The target is a response regulator receiver protein from Roseiflexus: MTPHILIVEDSRTQALRFQLELQRCGARVDIARDGIQGWECARALRPTAIVLDIDLPGIDGYTLCQRLKQEPATSAVPIIMLTHREDARSAQTGLEAGADDYIPKDEFAEQNLIESLRALGVLTQT

The starting binder is an antibody Fv: VH: QVQLQQSGAELVRPGTSVKISCKASGYNIKEAFMGWVKQRPGHGLEWIGDIFPGNDQTNYNEKFKGKATLTADTSSSTAYMQLSSLTSEDSAVYFCATELDRNTYWGQGTTLTVSS VL: DIQMTQSSSSFSVSLGDRTTITCKASEDISKHLAWFQQKPGNAPRLLISGYNTLVTGVPSRFSGSGSGKDYTLSITSLQTEDVATYYCQQYSSFPWTFGGGTKLEIK

Modelled complex:
């Protein structure tokens, strides 16, 4: 089954970098550029997983994660949060909002995302 | 320390072409869009377009299609903008800029003067 | 194209005062707005993205607000280094477009 990943990210550069890496792993990818669009897309598309930036215009990533985990239609969808490299408080807040994993945005972020999605069973093991 | 170093000022004749370079250091040019912005005195800022050097994906402001051509050479970490069929309306300062980790980094600007 | 209007082209403010710069879009841009600072002879510098998110290293006296079509940059306790031209920019849809700029001067 082809995994379907929704990326919620305001930065076109960041979204494209993640999209290209996930597509190389065989995923179908859709991009939402703010928290409101992310909410609407997650419910309409029912993706296999959601990759969610913390800093979003509109509804912030923590609030969006919490709402998605409380909504019956999306509560079972794995959510991986992307955050600033050195923000340990953001990691704790993300886990408290119900995120399934937390990836700092560093030079390893794309590889760590792929590894997290494999560990969650979204992408196939190689 | 991301840095963008642009080629120097140009004085050119109408009807000719010019190629402005933007050399990147401190990051991998394949990993971000490189944008180009025109600024004329008293006219503010205009987005020309951008390129993703990792796959050569380009986006152009329709106003600049046919005027500007964006390319990149990843082996030299350099993005280029060629401006063709130059007129006095093309006299401006041109900036390259990239967005990384929710910040932008800009070249120093290249002044283009199209003489009559 | 989405038109971005900054109604004031320039104005003067006293050191230490609060000032605001407004920016209006021709259509709803869903908070996809950035603010740039540009000093004479220099490239623009990003201050705020996502309408209210301060870029790392930008002083906390800068803040952004707004929704829909109407956005505001606020500067509290104005400093001499804040003398610059300020541009808003929308990134909701291509082409990205900038406001005309607002030049801030110290009295």
């Amino acid at each position: 089954m082809t995994p379907h990943i929704l990326i919620v990210e305001d930065s076109r550069t960041q979204a494209l970098r993640f999209q290209l890496e996930l597509q190389r792993c065989g995923a179908r990818v859709d991009i939402a550029r703010d928290g409101i669009q992310g909410w609407e897309c997650a419910r309409a598309l029912r993706p296999t997983a959601i990759v969610l930036d913390i800093d979003l215009p509109g509804i912030d990533g923590y609030t969006l994660c919490q709402r998605l985990k409380q909504e019956p239609a999306t509560s079972a969808v794995p959510i991986i949060m992307l955050t600033h490299r050195e923000d340990a408080r953001s990691a704790q807040t993300g886990l408290e909002a119900g995120a399934d994993d937390y990836i700092p945005k560093d030079e390893f972020a794309e590889q760590n995302l792929i590894e997290s999605l494999r560990a969650l069973g979204v992408l196939t093991q190689t | 320390q991301v840095q963008l170093q642009q080629s120097g000022a140009e004085l050119v004749r109408p009807g000719t072409s010019v190629k402005i370079s933007c050399k990147a250091s401190g990051y991998n040019i394949k990993e971000a869009f490189m944008g180009w912005v025109k600024q004329r005195p008293g006219h503010g800022l205009e987005w020309i377009g951008d390129i993703f050097p990792g796959n050569d994906q380009t986006n152009y402001n329709e106003k600049f299609k046919g005027k500007a051509t964006l390319t990149a050479d990843t082996s030299s970490s350099t993005a280029y903008m060629q401006l063709s069929s130059l007129t006095s309306e093309d006299s401006a300062v041109y900036f390259c800029a990239t967005e990384l980790d929710r910040n932008t980094y800009w070249g120093q600007g290249t002044t283009l003067t199209v003489s009559s | 194209d989405i038109q971005m209007t900054q109604s004031s082209s320039s104005f003067s403010v006293s050191l230490g005062d609060r000032t605001t710069i407004t920016c209006k879009a021709s259509e709803d841009i869903s908070k996809h707005l950035a603010w740039f600072q540009q000093k004479p002879g220099n490239a623009p510098r990003l201050l705020i993205s996502g309408y209210n998110t301060l870029v790392t290293g930008v002083p906390s006296r800068f803040s952004g607000s707004g929704s829909g079509k109407d956005y505001t940059l606020s500067i509290t306790s104005l400093q001499t280094e804040d003398v610059a031209t300020y541009y808003c920019q929308q990134y909701s849809s291509f082409p990205w477009t900038f406001g005309g700029g607002t030049k801030l001067e110290i009295k």

Binder residues carry HC for heavy chain or LC for light chain, numbered sequentially along each; unlabelled residues are the target's. Every structure and every change in binding here is predicted, not measured.

The site has two faces. A helix presents Arg12, Thr13, Leu16, Arg17 and Leu20, and beside it lies an acidic cluster of Glu9, Asp10, Asp53 and Asp55, near Lys105. HC Glu31, HC Phe33 and HC Phe52 lie against the helix, while HC Arg102 reaches into the cluster. Arg12 pairs with HC Asp50 and rests against LC Phe94 and LC Trp96.

We begin with HC Phe52→Leu/Asp101→Glu/Arg102→Leu and LC Ser92→Glu, which are predicted to make the binder far inferior to the starting design. The variant has no reliable pose, so we reason from the old contacts. HC Arg102, in CDR-H3, formed salt bridges with Glu9, Asp10 and Asp53, which leucine cannot do, and the ring covering Leu16, Arg17 and Leu20 is gone too.

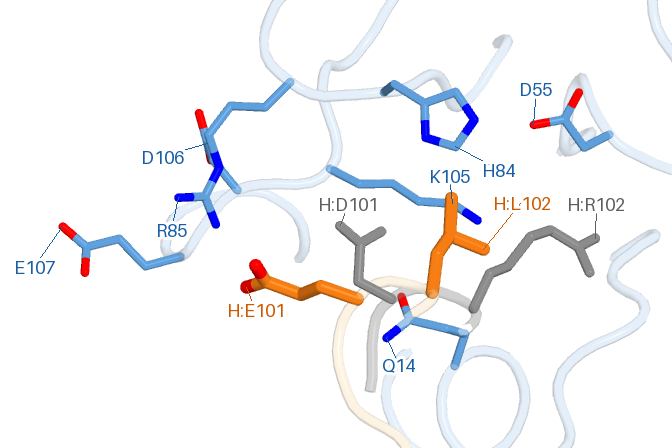
HC Arg102→Leu/Asp101→Glu laid onto the earlier pose near Asp55 and Lys105, with old side chains gray, new ones orange and target residues blue. Throughout, dashed lines are the polar contacts of just the one model drawn; some don't hold up in repeat predictions, and the text doesn't count them.

Introduced into the starting binder, HC Asn55→Ile/Gln57→Glu/Arg102→Lys is a large predicted improvement. In CDR-H2, HC Asn55 only grazed Leu20, whereas isoleucine packs against both Leu16 and Leu20, plausibly burying more hydrophobic surface. HC Glu57 stays peripheral. HC Lys102 gives up the Asp10 bridge but keeps Glu9 and Asp53, and HC Asp101 now pairs with Lys105. We carry all three mutations forward.

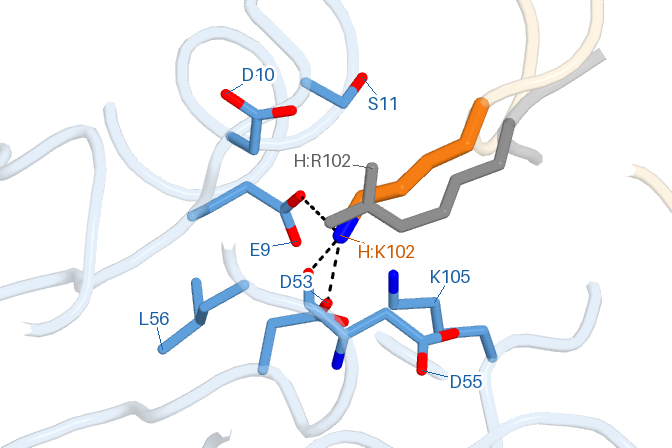
HC Arg102→Lys beside Glu9, Asp10, Asp53 and Asp55.

Next comes HC Asp50→Glu/Glu57→Arg/Lys102→Asn, and predicted binding is greatly diminished. No trustworthy pose emerges. Asparagine is too short and neutral to replace the lysine's salt bridges, and the other mutations may compound this by lengthening Arg12's partner and placing positive charge nearby.

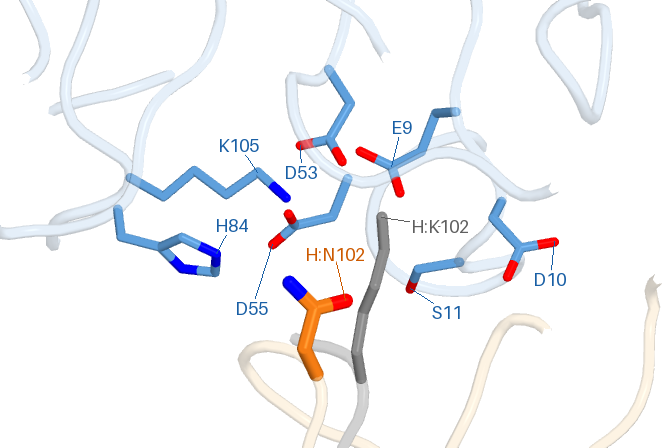
HC Lys102→Asn laid onto the earlier pose near Glu9, Asp53 and Asp55.

If the binder is given HC Phe33→Tyr/Glu57→Arg/Asn59→Asp and LC Phe94→Leu, it is expected to bind far worse. All four positions touched Arg12, at least lightly. Losing the LC Phe94 ring or bringing in another arginine could disturb that pocket, but without a dependable pose we cannot separate them.

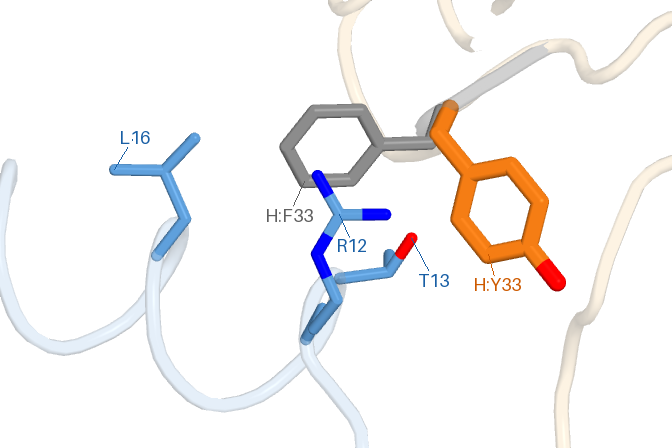
HC Phe33→Tyr laid onto the earlier pose near Arg12, Thr13 and Leu16.

HC Asn103→Leu with LC Ser92→Asp/Trp96→Phe is predicted to make the binder superior to the best design so far. The contacts hardly explain why. LC Phe96, in CDR-L3, lies against Arg12 as tryptophan did, LC Asp92 only brushes Arg33, and HC Leu103 makes no lasting contact. An acid near Arg33 might help electrostatically. These three mutations stay.

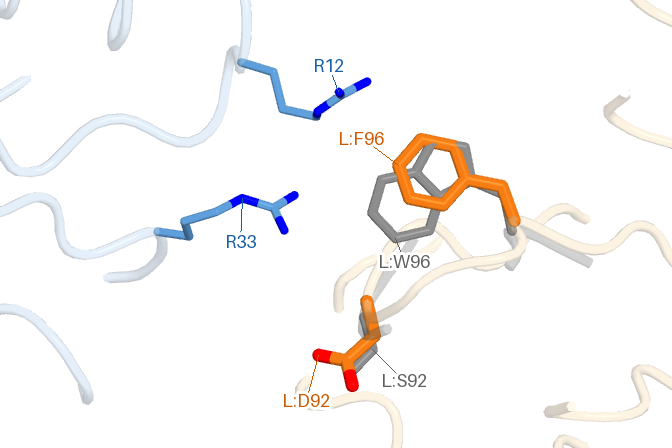
LC Trp96→Phe/Ser92→Asp beside Arg12 and Arg33.

HC Glu31→Trp/Asp101→Gln with LC Gly50→Asn is a predicted setback. The tryptophan still packs on Arg17, without the salt bridge. HC Gln101 keeps a hydrogen bond to His84 but loses the Lys105 bridge and the packing on Gln14. LC Asn50 gains a hydrogen bond to Asp10 while LC Tyr91 loses its own. Apparently the new contacts do not repay the losses.

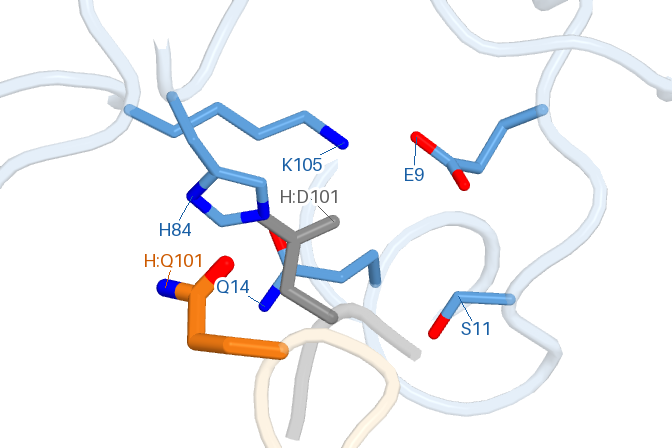
HC Asp101→Gln near Gln14, His84 and Lys105.

With HC Asp50→Glu/Phe52→Met and LC Phe96→Met, computed binding falls sharply. HC Glu50 still bridges to Arg12, but the methionines scarcely reach Leu16 and Arg12, where the rings had packed. The pose shifts, and HC Phe33 loses Thr13 and Leu16. Flexible chains seem poor substitutes for flat rings here.

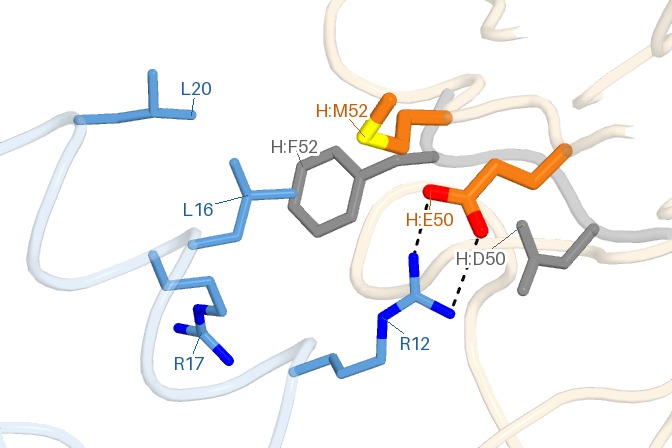
HC Phe52→Met/Asp50→Glu near Arg12, Leu16 and Leu20.

Give the binder HC Phe52→Asp/Ile55→Arg and LC Ser30→Leu, and it is predicted to bind much more weakly. The pose is uncertain, but both HC residues had covered Leu16 and Leu20. Burying charged groups against leucines costs them their water and offers nothing to pair with.

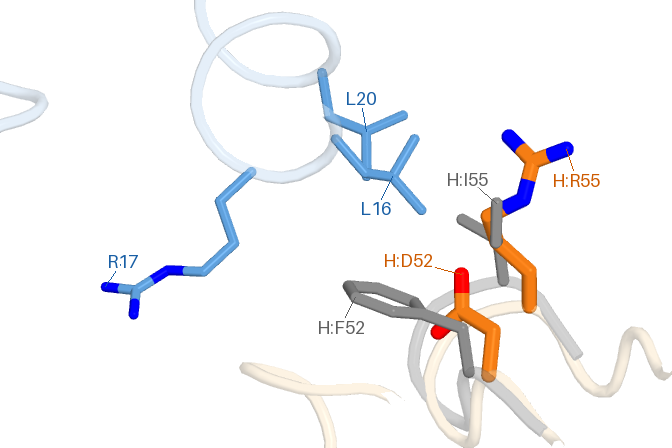
HC Ile55→Arg/Phe52→Asp laid onto the earlier pose near Leu16, Arg17 and Leu20.

LC Ser30→Leu/Tyr51→Arg/Tyr91→Ser/Phe94→His is expected to leave the binder far inferior to the best design so far. LC Leu30 gains packing on Pro57, while LC Arg51 finds no steady partner. LC Ser91 loses the tyrosine's hold on Asp10 and its backbone bond to Arg33, and LC His94 hydrogen-bonds to Arg12 instead of packing. The pose moves, suggesting that these CDR-L3 rings help seat the antibody.

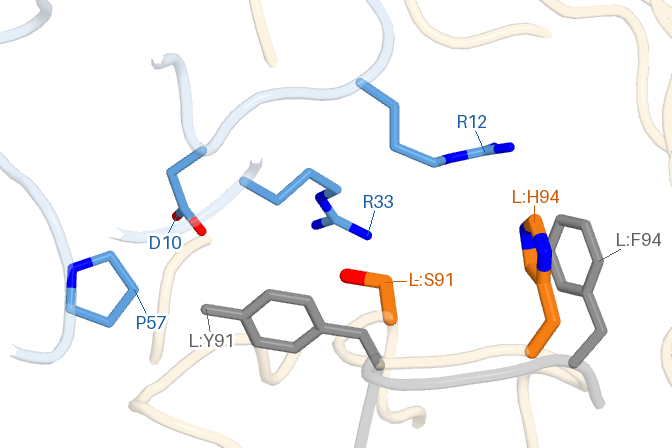
LC Tyr91→Ser/Phe94→His near Asp10, Arg12 and Arg33.

Introducing HC Asp50→Tyr/Asp101→Gln and LC Tyr51→Gln is a large setback in the prediction. Two salt bridges disappear at the mutated sites, to Arg12 and Lys105. In a shifted pose, HC Tyr50 lands on Leu16 and Leu20, and LC Gln51 has no steady contact. The bulky, neutral tyrosine probably cannot serve Arg12 as aspartate did.

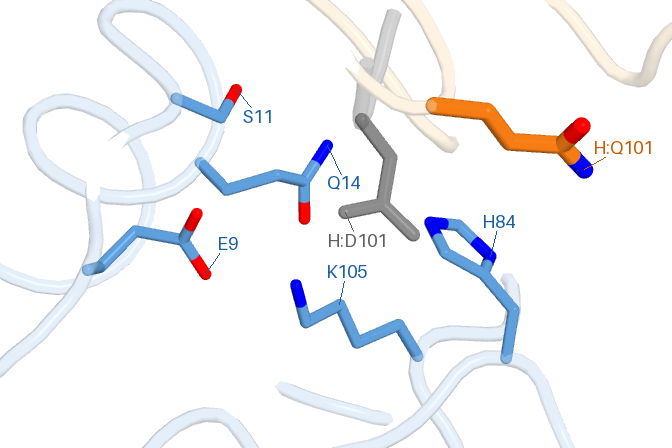
HC Asp101→Gln among Glu9, Gln14, His84 and Lys105.

Now HC Asp101→Glu with LC Asp92→Trp/Phe94→Tyr: modelled binding is greatly diminished, with no settled pose. Glutamate keeps the charge, but HC Asp101 already sits close to Glu9 and Asp53, so extra length may worsen repulsion. Added bulk near Arg33 and Arg12 could equally be responsible.

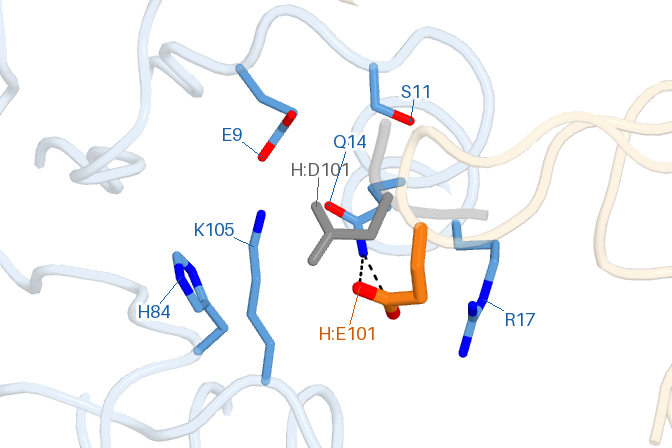
HC Asp101→Glu near Glu9, Gln14 and Lys105.

If the binder receives HC Ile29→Phe/Glu31→Leu/Phe33→Tyr/Thr104→Ile, it is predicted to bind better. In CDR-H1, HC Leu31 packs on Arg17 without a salt bridge, so that bridge appears dispensable. HC Tyr33 keeps the phenylalanine's contacts, which suggests it was not the main trouble earlier. HC Phe29 and HC Ile104 have no steady target contact and may act through loop shape. HC Glu99 gains hydrogen bonds to Thr13, although HC Ile55 leaves Leu16 and HC Asp101 leaves His84. We keep all four.

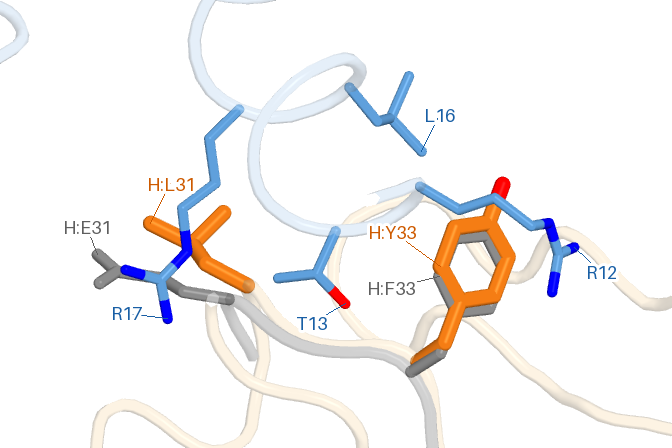
HC Phe33→Tyr/Glu31→Leu beside Arg12, Thr13, Leu16 and Arg17.

HC Phe52→Asn/Asp101→Ser/Lys102→Thr with LC Lys31→Val makes the binder, as modelled, far inferior to the best design so far. No pose is convincing. Small polar residues replace both the ring over the leucines and the charge pair that engaged Lys105, Glu9 and Asp53, likely weakening both faces at once.

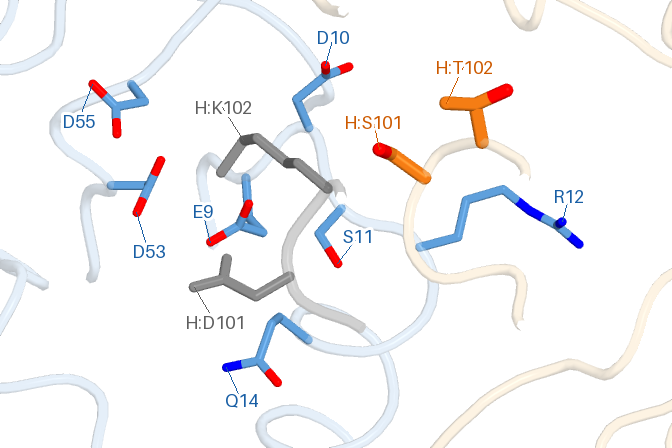
HC Asp101→Ser/Lys102→Thr laid onto the earlier pose near Glu9, Asp10, Asp53 and Asp55.

HC Ala32→Leu/Glu99→Arg/Asp101→Gly with LC Phe96→Trp is predicted to be a major setback. Again the pose is unresolved. HC Glu99 accepted hydrogen bonds from Ser11 and Thr13, a role arginine's side chain cannot fill, and glycine cannot pair with Lys105. The tryptophan, accommodated in earlier designs, is a less likely cause.

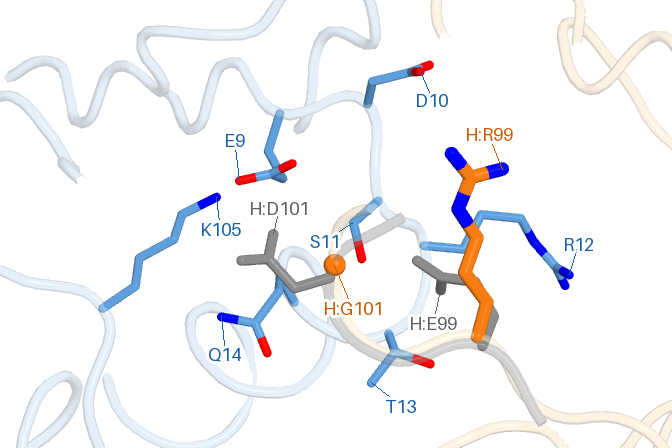
HC Asp101→Gly/Glu99→Arg laid onto the earlier pose near Ser11, Thr13 and Lys105.

For HC Tyr33→Ser with LC Tyr91→Phe/Phe94→Leu, expected binding drops steeply, and no firm pose is found. Two rings leave Arg12, one of which also covered Thr13 and Leu16, and LC Phe91 lacks a hydroxyl for Asp10. Any of these losses could matter.

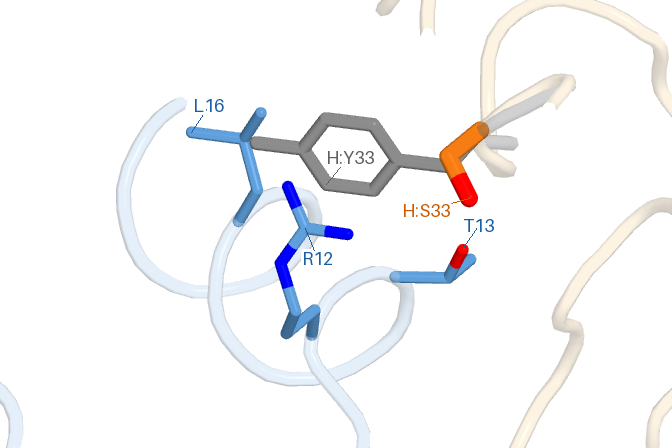
HC Tyr33→Ser laid onto the earlier pose near Arg12, Thr13 and Leu16.

Given HC Leu31→Phe/Ile55→Gln and LC Phe96→Arg, the binder is expected to bind far worse. HC Phe31 loses Arg17 and only skims Thr13. HC Gln55 still meets Leu20, but HC Phe52 no longer does. LC Arg96 puts positive charge beside Arg12 and Arg33, probably trading favorable packing for repulsion.

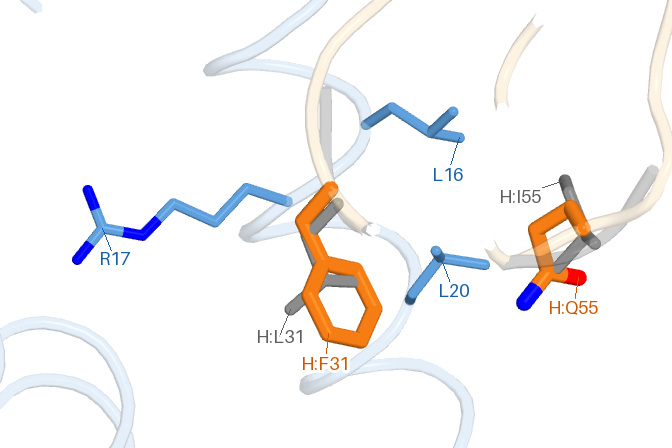
HC Ile55→Gln/Leu31→Phe near Leu16, Arg17 and Leu20.

The best design overall combines HC Ile29→Phe/Glu31→Leu/Phe33→Tyr/Asn55→Ile/Gln57→Glu/Arg102→Lys/Asn103→Leu/Thr104→Ile with LC Ser92→Asp/Trp96→Phe. It has a confidently modelled interface and is predicted to bind far better than the start.

Its sequence is: VH: QVQLQQSGAELVRPGTSVKISCKASGYNFKLAYMGWVKQRPGHGLEWIGDIFPGIDETNYNEKFKGKATLTADTSSSTAYMQLSSLTSEDSAVYFCATELDKLIYWGQGTTLTVSS VL: DIQMTQSSSSFSVSLGDRTTITCKASEDISKHLAWFQQKPGNAPRLLISGYNTLVTGVPSRFSGSGSGKDYTLSITSLQTEDVATYYCQQYDSFPFTFGGGTKLEIK

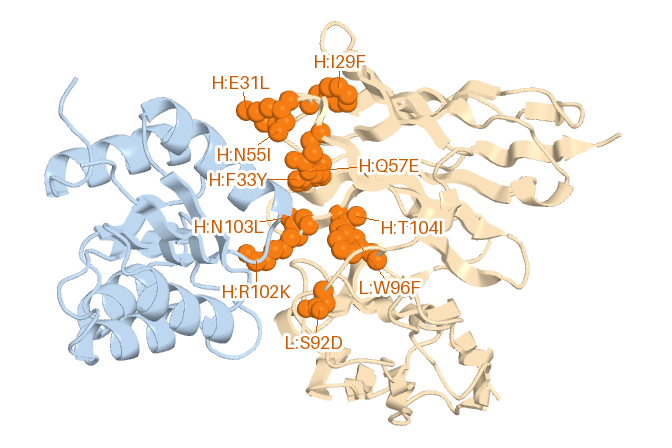
The whole final complex, with the target pale blue, the binder pale orange and side chains that differ from the start as orange spheres.

So what does this target want? Because mutations always came in groups, each preference is an inference. Around Arg12, the predictions favor a short acid at HC 50 and aromatic rings at HC 33, LC 94 and LC 96. Along the helix they favor hydrophobic cover: HC Phe52 and HC Ile55 over the leucines, and HC Leu31 against Arg17. On the polar face they favor HC Glu99 for Ser11 and Thr13, HC Asp101 for Lys105, a long positive side chain such as lysine at HC 102 for the acidic cluster, and LC Tyr91 for Asp10. They argue against putting charge on the leucines, adding arginine beside Arg12, replacing the contacting rings with small or flexible side chains, and neutralizing the CDR-H3 charges.